Q: What is the target, and where does the binder meet it?

A: It is Cro, a modular protein from Enterobacterales, possibly just one domain of it. The site is mostly helical, with hydrophobic side chains alongside charged ones and a neighbouring loop.

Q: Here is the target sequence: MKNSVIKKVIDIAGSQAKLAQVLGCAQSLISVWLYGKKRVSVSRVPDIVVFSNGAVQAHELRPDLPTVFPPPEKPLNKFPITTGGG

And here is the starting nanobody: EVQLLESGGGEVQPGGSLRLSCAASGFDLFLNAMSWYRQAPGKQREWVSTIVGVGSIEYAESVKGRFTISRDNAKNTLYLQMSSLRAEDTAVYYCARGKRIRLFRDPDDVDVWGQGTLVTVKP

In silico complex, binder last:
């Protein structure tokens, strides 16, 4: 079973070899991610997001870590809209 | 062999425009993080702009709205379109490749520098 999110990044880069160049890693690591043998390394998630200009998002790469990579559902104010904070 | 070659520098009046080019060889610009830096006489090299991958872009606050980074992947060439130029923009401008695929600002994150091209904005 292939990881469709990683396949999308591979298609953007042009090949597994080219994505490995982008990330500065072995092509075998790309293959491991593509075939679901390992999850995408947390440290590389931002690089993939930046490379794709957000076409692939962090929460899609690591859906198991929603507190670290929350989905961008809607804008949130820094504070609730109420007088008196809170 | 990896090389970056800047061109397009010169003298310009305040408020004028210039377009800098950076021809890259030995690697694909699209697969890398690329940036412009500048160094005024007696000052440290200062980050100007970075472009990554599909088109993630950042600019230094001092150039936002006046400078545009771009590239032509078919020609493997990076550009910096400069407008509304000021005397403070006088510097040697350097094309740079980042060590990693990220929006970087720190010169220590650069692994390849170009030779630089001089931009002089007359007072």
């Amino acid at each position: 079973m292939k990881n469709s999110v990683i396949k999308k990044v591979i298609d953007i880069a042009g090949s597994q070899a080219k994505l490995a160049q982008v990330l500065g890693c072995a092509q075998s690591l790309i293959s491991v991610w593509l075939y679901g043998k390992k999850r995408v390394s947390v440290s590389r998630v931002p690089d993939i997001v930046v490379f794709s200009n957000g076409a692939v998002q962090a929460h899609e790469l690591r859906p198991d870590l929603p507190t670290v990579f929350p989905p961008p559902e809607k804008p949130l104010n820094k504070f609730p809209i109420t007088t008196g904070g809170g | 062999e990896v090389q970056l070659l800047e061109s397009g520098g010169g003298e310009v009046q305040p408020g004028g425009s210039l377009r800098l080019s950076c021809a890259a060889s030995g690697f694909d610009l699209f697969l890398n993080a690329m940036s412009w830096y500048r160094q005024a006489p007696g000052k440290q090299r200062e980050w100007v702009s970075t472009i990554v991958g599909v088109g993630s872009i950042e600019y230094a606050e001092s150039v936002k709205g006046r400078f545009t980074i771009s590239r032509d992947n078919a020609k493997n060439t990076l550009y910096l379109q400069m407008s509304s130029l000021r005397a403070e923009d006088t510097a040697v401008y350097y094309c740079a490749r980042g060590k990693r695929i990220r929006l970087f600002r720190d010169p220590d994150d650069v692994d390849v520098w170009g030779q630089g091209t001089l931009v002089t904005v007359k007072p």

What holds them together?

A: All structures and outcomes here are computed predictions, not measurements. Numbering is sequential along each chain, with no antibody scheme.

In the binder's CDR1, Phe30 rests against target Ile12 and Phe51, and Leu31 against target Lys18 and Val22. In CDR2, Val52 meets target Val50, Val54 forms a backbone hydrogen bond with target Phe51, and Ser56 hydrogen-bonds to target Asn53 and the Val50 backbone. In CDR3, Arg100 forms a salt bridge with target Asp47, Ile101 lies against target Val22, Asp47 and Phe51, and Leu103 touches target Val50.

Q: Each step mutates the incumbent, the best design so far. Would p.Gly53Asp/p.Arg102Val bind less well than the start?

A: Yes, it is predicted to bind far less well, so the start stays. Binder Gly53 only grazes target Phe51, as binder Arg102 does target Asp47 and Val50. The variant has no reliable placement. Aspartate may crowd a spot that suits glycine, but either mutation could be responsible.

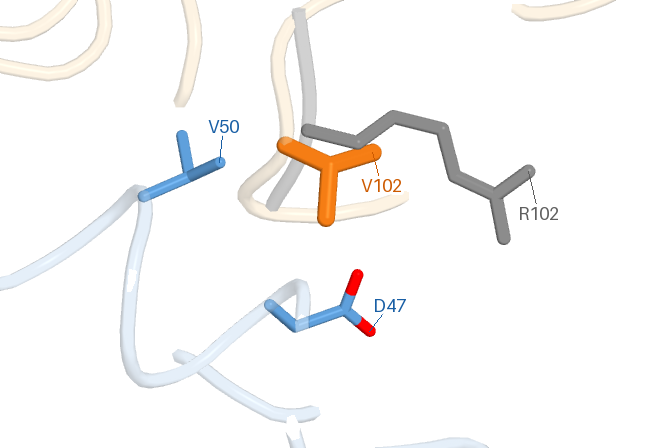
p.Arg102Val overlaid on the earlier pose, with the old side chain gray, the new one orange, and target Asp47 and Val50 blue. Each close-up shows one of several predicted models, with close polar atoms joined by dashes; the description keeps to bonds found in a majority of the models.

Q: Evaluate p.Val52Ile/p.Val54Met: better binder, worse binder, or equivalent?

A: A better binder, by prediction, and the new incumbent. Binder Ile52 still meets target Val50. Binder Met54 keeps the backbone bond to target Phe51, while its packing shifts from target Ser52 and Asn53 to Ile12 and Ser52. Methionine's longer reach toward hydrophobic Ile12 may help, as may isoleucine's extra carbon.

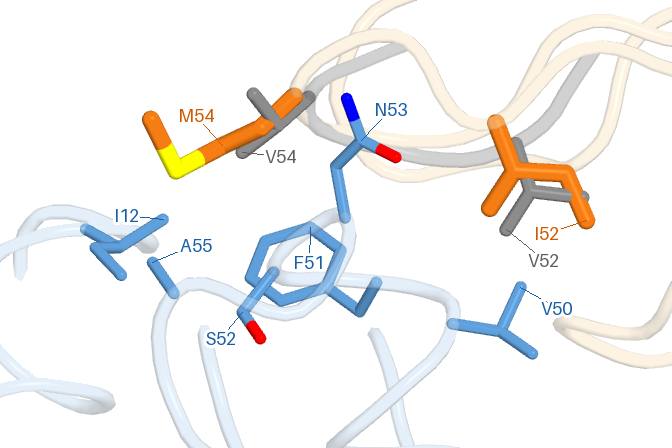
p.Val52Ile/p.Val54Met beside target Ile12, Val50, Phe51, Ser52 and Asn53.

Q: Choose one label for p.Leu31Thr/p.Ile52Val: beneficial, detrimental, or neutral.

A: Strongly detrimental in the prediction. Binder Leu31 covers target Lys18 and Val22, and binder Ile52 meets target Val50, but the variant finds no convincing pose. Since the start docks with valine at 52, suspicion falls more on the shorter, polar threonine.

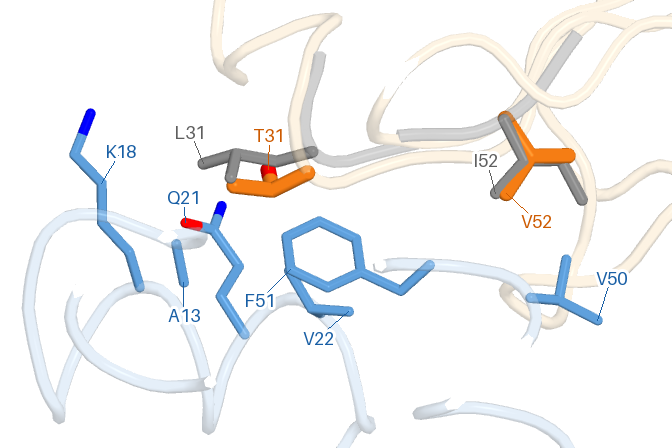
p.Leu31Thr/p.Ile52Val near target Lys18, Val22 and Val50.

Q: Would you expect p.Gly55Ala/p.Glu58Lys to loosen the binder's hold?

A: No, the predicted hold tightens, and both mutations are carried forward. Binder Gly55 scarcely reaches target Asn53, whereas Ala55 hydrogen-bonds to it through the backbone. Alanine may steady the loop. Binder residue 58 has no lasting contact in either form, though its charge reversal could contribute.

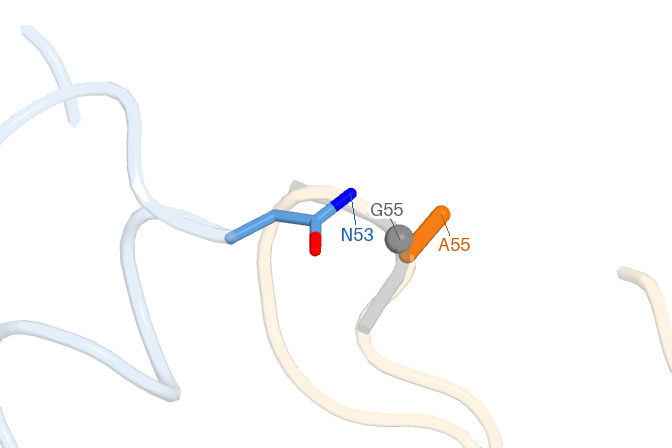
p.Gly55Ala beside target Asn53.

Q: How does p.Ala55Thr/p.Ile101Met alter recognition of the target?

A: Predicted recognition worsens sharply. The incumbent bonds Ala55 to target Asn53 and fits Ile101 against target Val22, Asp47 and Phe51, while the variant cannot be placed with confidence. Branched threonine may strain the loop, or flexible methionine may fill isoleucine's space poorly.

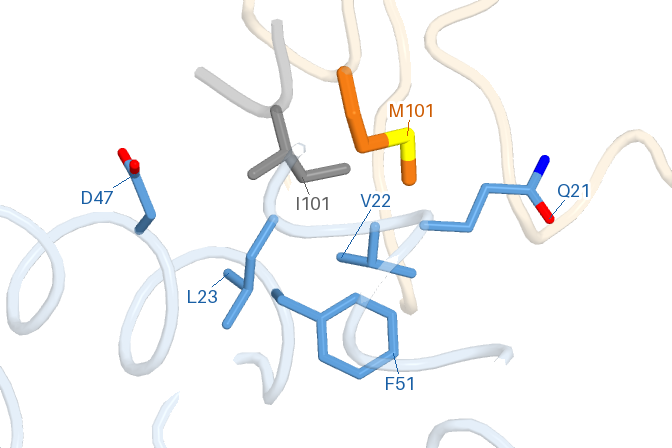
p.Ile101Met among target Val22, Leu23, Asp47 and Phe51.

Q: Can p.Ser56Arg/p.Asp109Asn be regarded as beneficial for engaging the target?

A: No, it is predicted to be detrimental. Binder Arg56 still lies against target Val50 and Asn53, but serine's hydrogen bonds to both are gone. That loss is the likelier cause, since binder residue 109 makes no stable contact before or after.

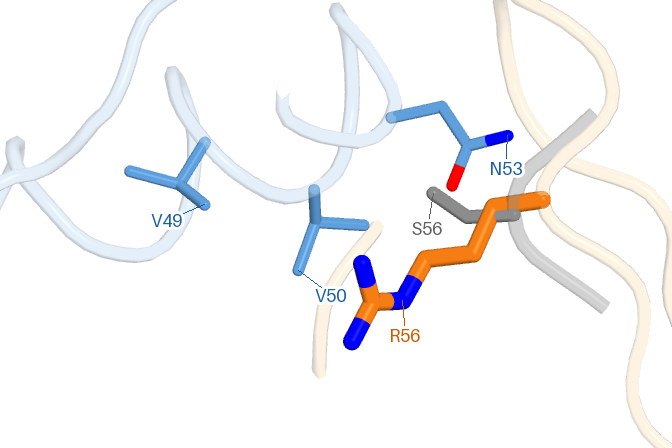
p.Ser56Arg beside target Val49, Val50 and Asn53.

Q: Would p.Ala55Leu/p.Ser56Gly bind less well than the incumbent?

A: Yes, far less well as modelled, with no dependable pose. Glycine lacks the hydroxyl that binder Ser56 offers target Val50 and Asn53. Leucine adds bulk where binder Ala55 bonds to that same Asn53. Either could unsettle this polar edge.

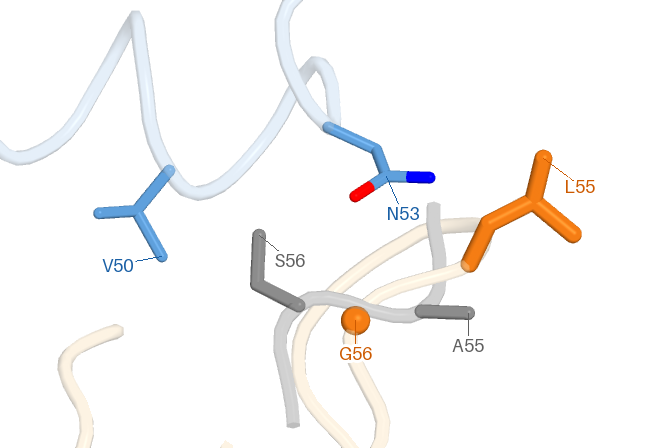
p.Ala55Leu/p.Ser56Gly next to target Val50 and Asn53.

Q: Is p.Gly53Arg/p.Arg102Lys a better binder, a worse one, or equivalent?

A: A much worse one, in the prediction, and its placement is uncertain. In the incumbent, Arg102 now forms a salt bridge with target Asp47, and Gly53 brushes target Phe51. Lysine keeps the charge but changes its geometry, while arginine at 53 may simply lack room.

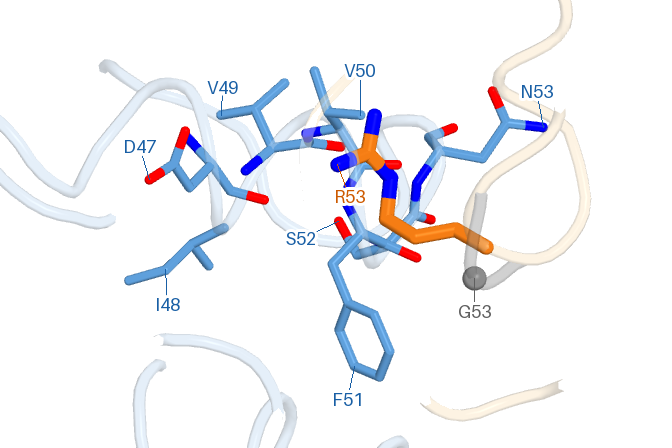
p.Gly53Arg overlaid on the earlier pose, near target Asp47, Val50, Phe51 and Ser52.

Q: Which label suits p.Ile52Tyr/p.Met54Gly: beneficial, detrimental, or neutral?

A: Detrimental, by a large computed margin. No trustworthy pose emerges. Glycine removes the binder side chain that reaches target Ile12 and Ser52, and tyrosine may be too big for the place binder Ile52 occupies against target Val50.

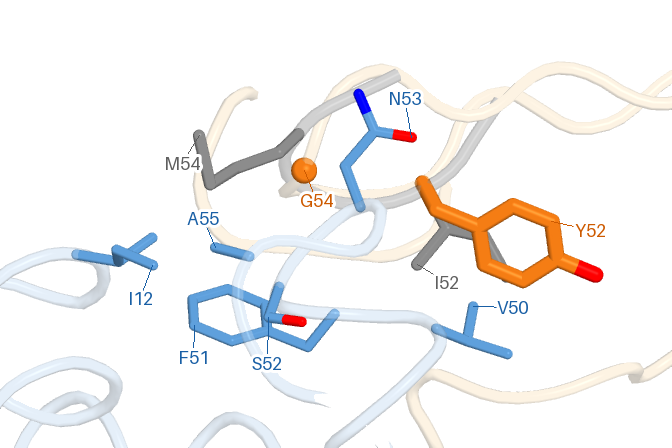
p.Ile52Tyr/p.Met54Gly with target Ile12, Val50, Phe51 and Ser52.

Q: Would you expect p.Gly53Ile/p.Ile101Tyr to loosen the hold?

A: Yes, the modelled hold loosens greatly, leaving no clear docking arrangement. Binder Gly53 and Ile101 both border target Phe51, so enlarging them together plausibly overfills the space around that ring.

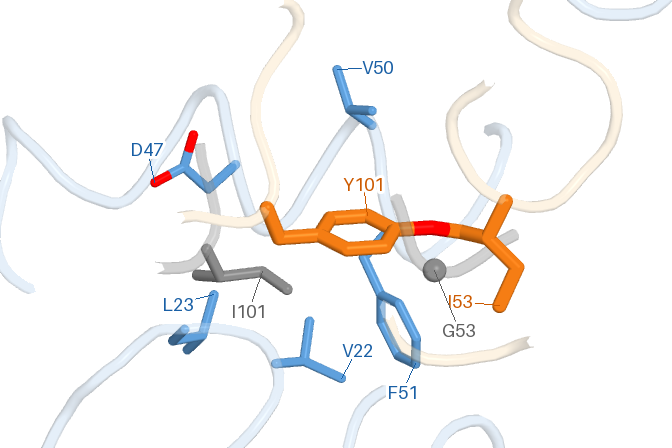
p.Gly53Ile/p.Ile101Tyr around target Val22, Asp47, Val50 and Phe51.

Q: What does p.Leu31Phe/p.Ser56Lys do to recognition?

A: Recognition is predicted to become far worse, with no settled pose. Phenylalanine is hydrophobic, but its rigid ring may fit target Lys18 and Val22 less well than binder Leu31 does. Long lysine is unlikely to reproduce serine's close hydrogen bonds to target Val50 and Asn53.

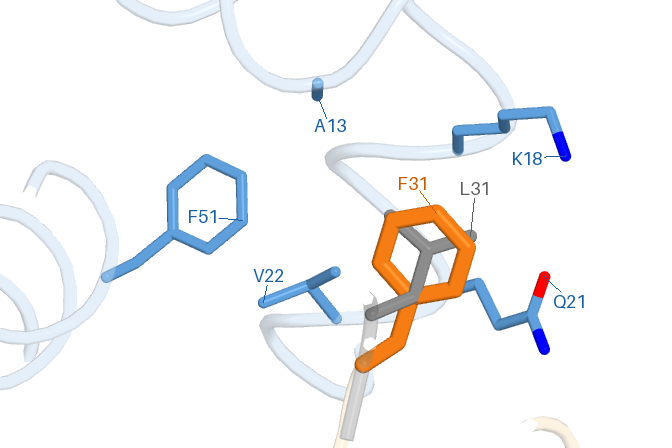
p.Leu31Phe near target Lys18, Gln21 and Val22.

Q: Does p.Met54Phe/p.Ile101Ala count as beneficial for engagement?

A: No, it is computed to be severely detrimental. The variant's position is unresolved. Alanine probably leaves a gap where binder Ile101 meets target Val22, Asp47 and Phe51, and phenylalanine may not follow methionine's path to target Ile12.

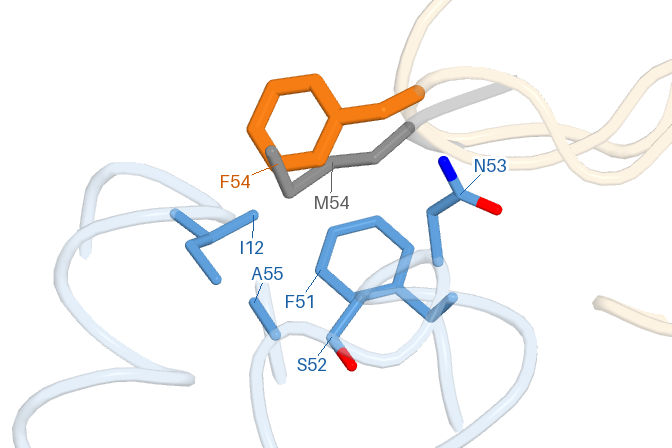
p.Met54Phe beside target Ile12, Phe51, Ser52 and Asn53.

Q: Would p.Leu31Glu/p.Met54Gln bind less well than the incumbent?

A: Yes, its expected binding is far weaker, and it has no credible pose. Binder Leu31 and Met54 cover target Val22 and Ile12 respectively, and polar replacements presumably suit those surfaces poorly. Any attraction between glutamate and target Lys18 appears insufficient to compensate.

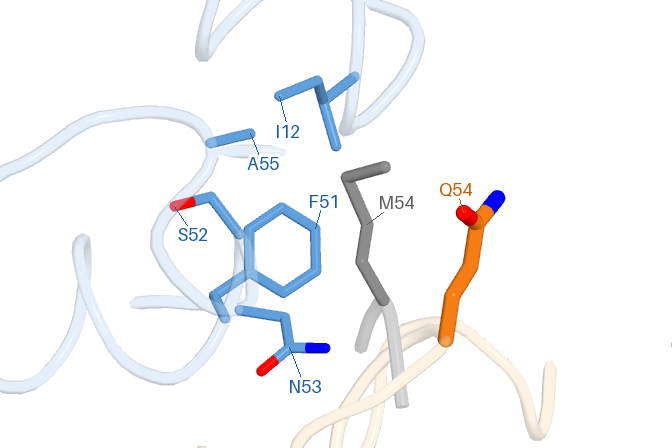
p.Met54Gln overlaid on the earlier pose, with target Ile12, Phe51, Ser52 and Asn53.

Q: Evaluate p.Leu31Val/p.Ser56Arg: better, worse, or equivalent?

A: Far worse in predicted binding, without a reliable placement. In the earlier step with binder Arg56, the hydrogen bonds to target Val50 and Asn53 disappear but a pose survives. The steeper fall here suggests that valine cannot match leucine's reach to target Lys18 and Val22.

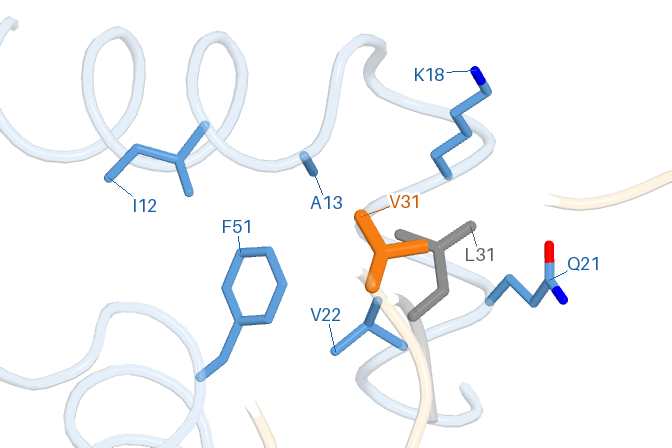
p.Leu31Val near target Ile12, Lys18, Val22 and Phe51.

Q: Choose a label for p.Ala55Gly/p.Arg100Ser: beneficial, detrimental, or neutral.

A: Detrimental, as predicted. Binder residue 55 loses its backbone hydrogen bond to target Asn53, and neighbouring Met54 loses its own bond to that residue, consistent with a looser loop. Binder Ser100 also gives up the salt bridge to target Asp47. This step alone cannot separate those effects.

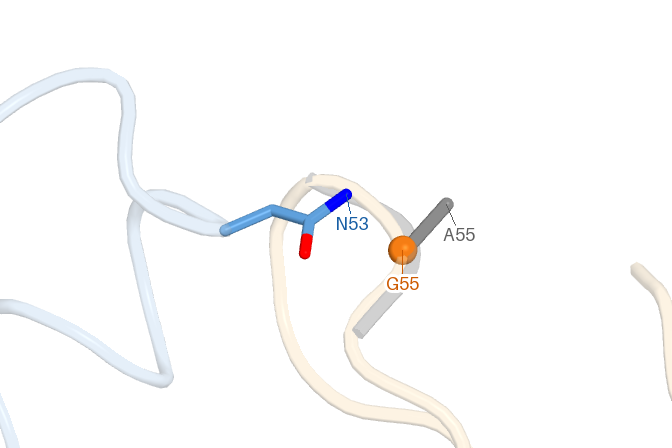
p.Ala55Gly beside target Asn53.

Q: Should p.Phe30Ile/p.Gly53Asp loosen the hold?

A: Yes, the predicted hold is far looser, and no pose is convincing. Isoleucine removes the binder's aromatic ring from target Ile12 and Phe51, while aspartate puts a charge near that same Phe51. Both steps with Asp53 fare badly, so the cost of changing Phe30 remains unclear.

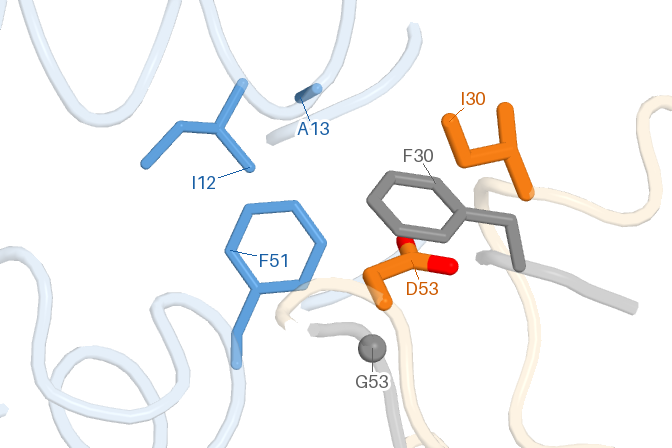
p.Phe30Ile/p.Gly53Asp with target Ile12, Ala13 and Phe51.

Q: How does p.Met54Gln/p.Ile101Phe change recognition?

A: Modelled recognition deteriorates greatly, and the binding position becomes uncertain. Glutamine brings a polar amide where binder Met54 meets target Ile12. Phenylalanine may be too broad for the seat of binder Ile101 among target Val22, Asp47 and Phe51.

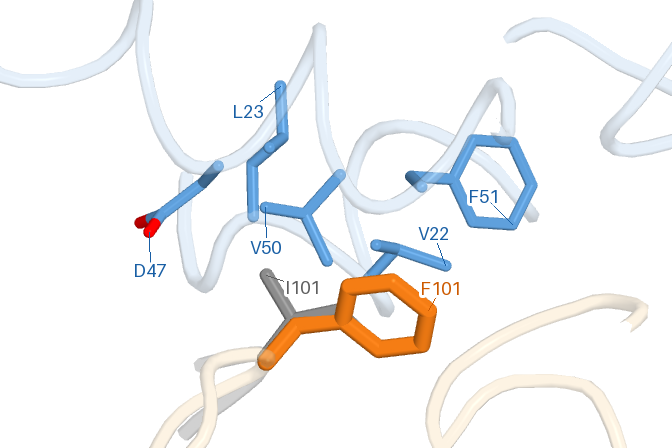
p.Ile101Phe among target Val22, Leu23, Asp47 and Phe51.

Q: Can p.Ala55Ser/p.Ser56Arg be regarded as beneficial?

A: No, the prediction is heavily detrimental, with no dependable pose. Binder Ala55 and Ser56 both hydrogen-bond to target Asn53 in the incumbent. Arginine probably forfeits the bonds at 56 again, and even the small change to serine at 55 may add to the damage.

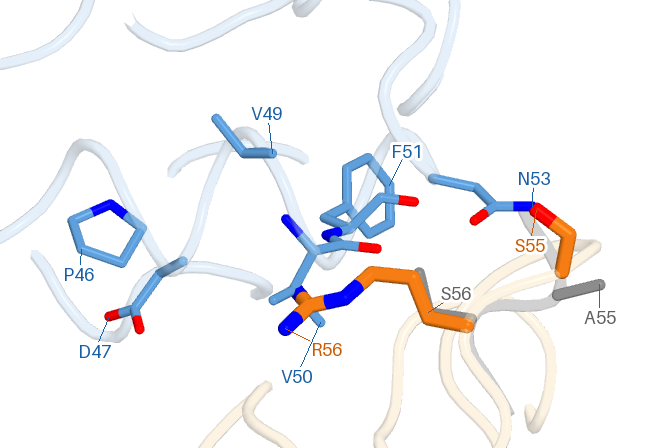
p.Ala55Ser/p.Ser56Arg overlaid on the earlier pose, near target Val49, Val50 and Asn53.

Q: Would p.Arg100Ser/p.Asp106Asn bind less well than the incumbent?

A: No, it is predicted to bind better and becomes the incumbent. Binder residue 100 loses its salt bridge to target Asp47, binder Ile101 no longer meets target Phe51, and binder residue 106 has no lasting contact either way. These contacts do not explain the gain. The result does hint that reverting Ala55 accounts for the earlier setback involving Ser100.

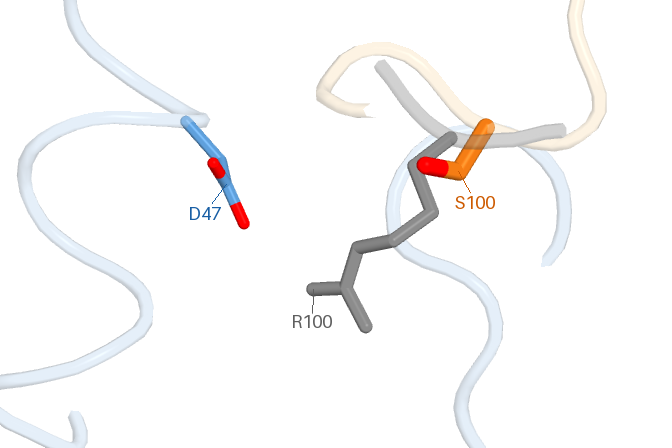
p.Arg100Ser beside target Asp47.

Q: Which design is best overall?

A: The one carrying p.Val52Ile/p.Val54Met/p.Gly55Ala/p.Glu58Lys/p.Arg100Ser/p.Asp106Asn. Its predicted binding is far better than the start's, with moderate confidence in the interface.

Its sequence is: EVQLLESGGGEVQPGGSLRLSCAASGFDLFLNAMSWYRQAPGKQREWVSTIIGMASIKYAESVKGRFTISRDNAKNTLYLQMSSLRAEDTAVYYCARGKSIRLFRNPDDVDVWGQGTLVTVKP

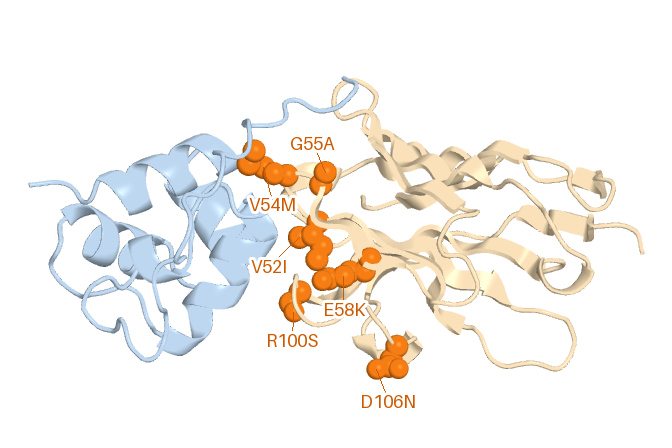
The whole final complex, with the target pale blue, the binder pale orange and side chains that differ from the start as orange spheres.

Q: What does this target want from a binder?

A: The predictions favor closely fitted hydrophobic side chains: binder Phe30 against target Ile12 and Phe51, Leu31 against target Lys18 and Val22, Ile52 against target Val50, Met54 reaching target Ile12, and Ile101 against target Val22 and Asp47.

Around that packing, they favor a compact, hydrogen-bonded CDR2. Gly53 leaves room, the Met54 backbone pairs with target Phe51, Ala55 bonds to target Asn53, and Ser56 bonds to target Val50 and Asn53. In CDR3, Arg102 supplies the positive partner for target Asp47 and bonds to the backbone of target Ser43, while Arg100 is dispensable, at least alongside Asn106.

On the binder, the predictions argue against adding a side chain at 53, resizing 31 or 101, making 31 or 54 polar, and replacing Ala55 or Ser56. Because every step pairs two mutations, these preferences for single positions remain inferences.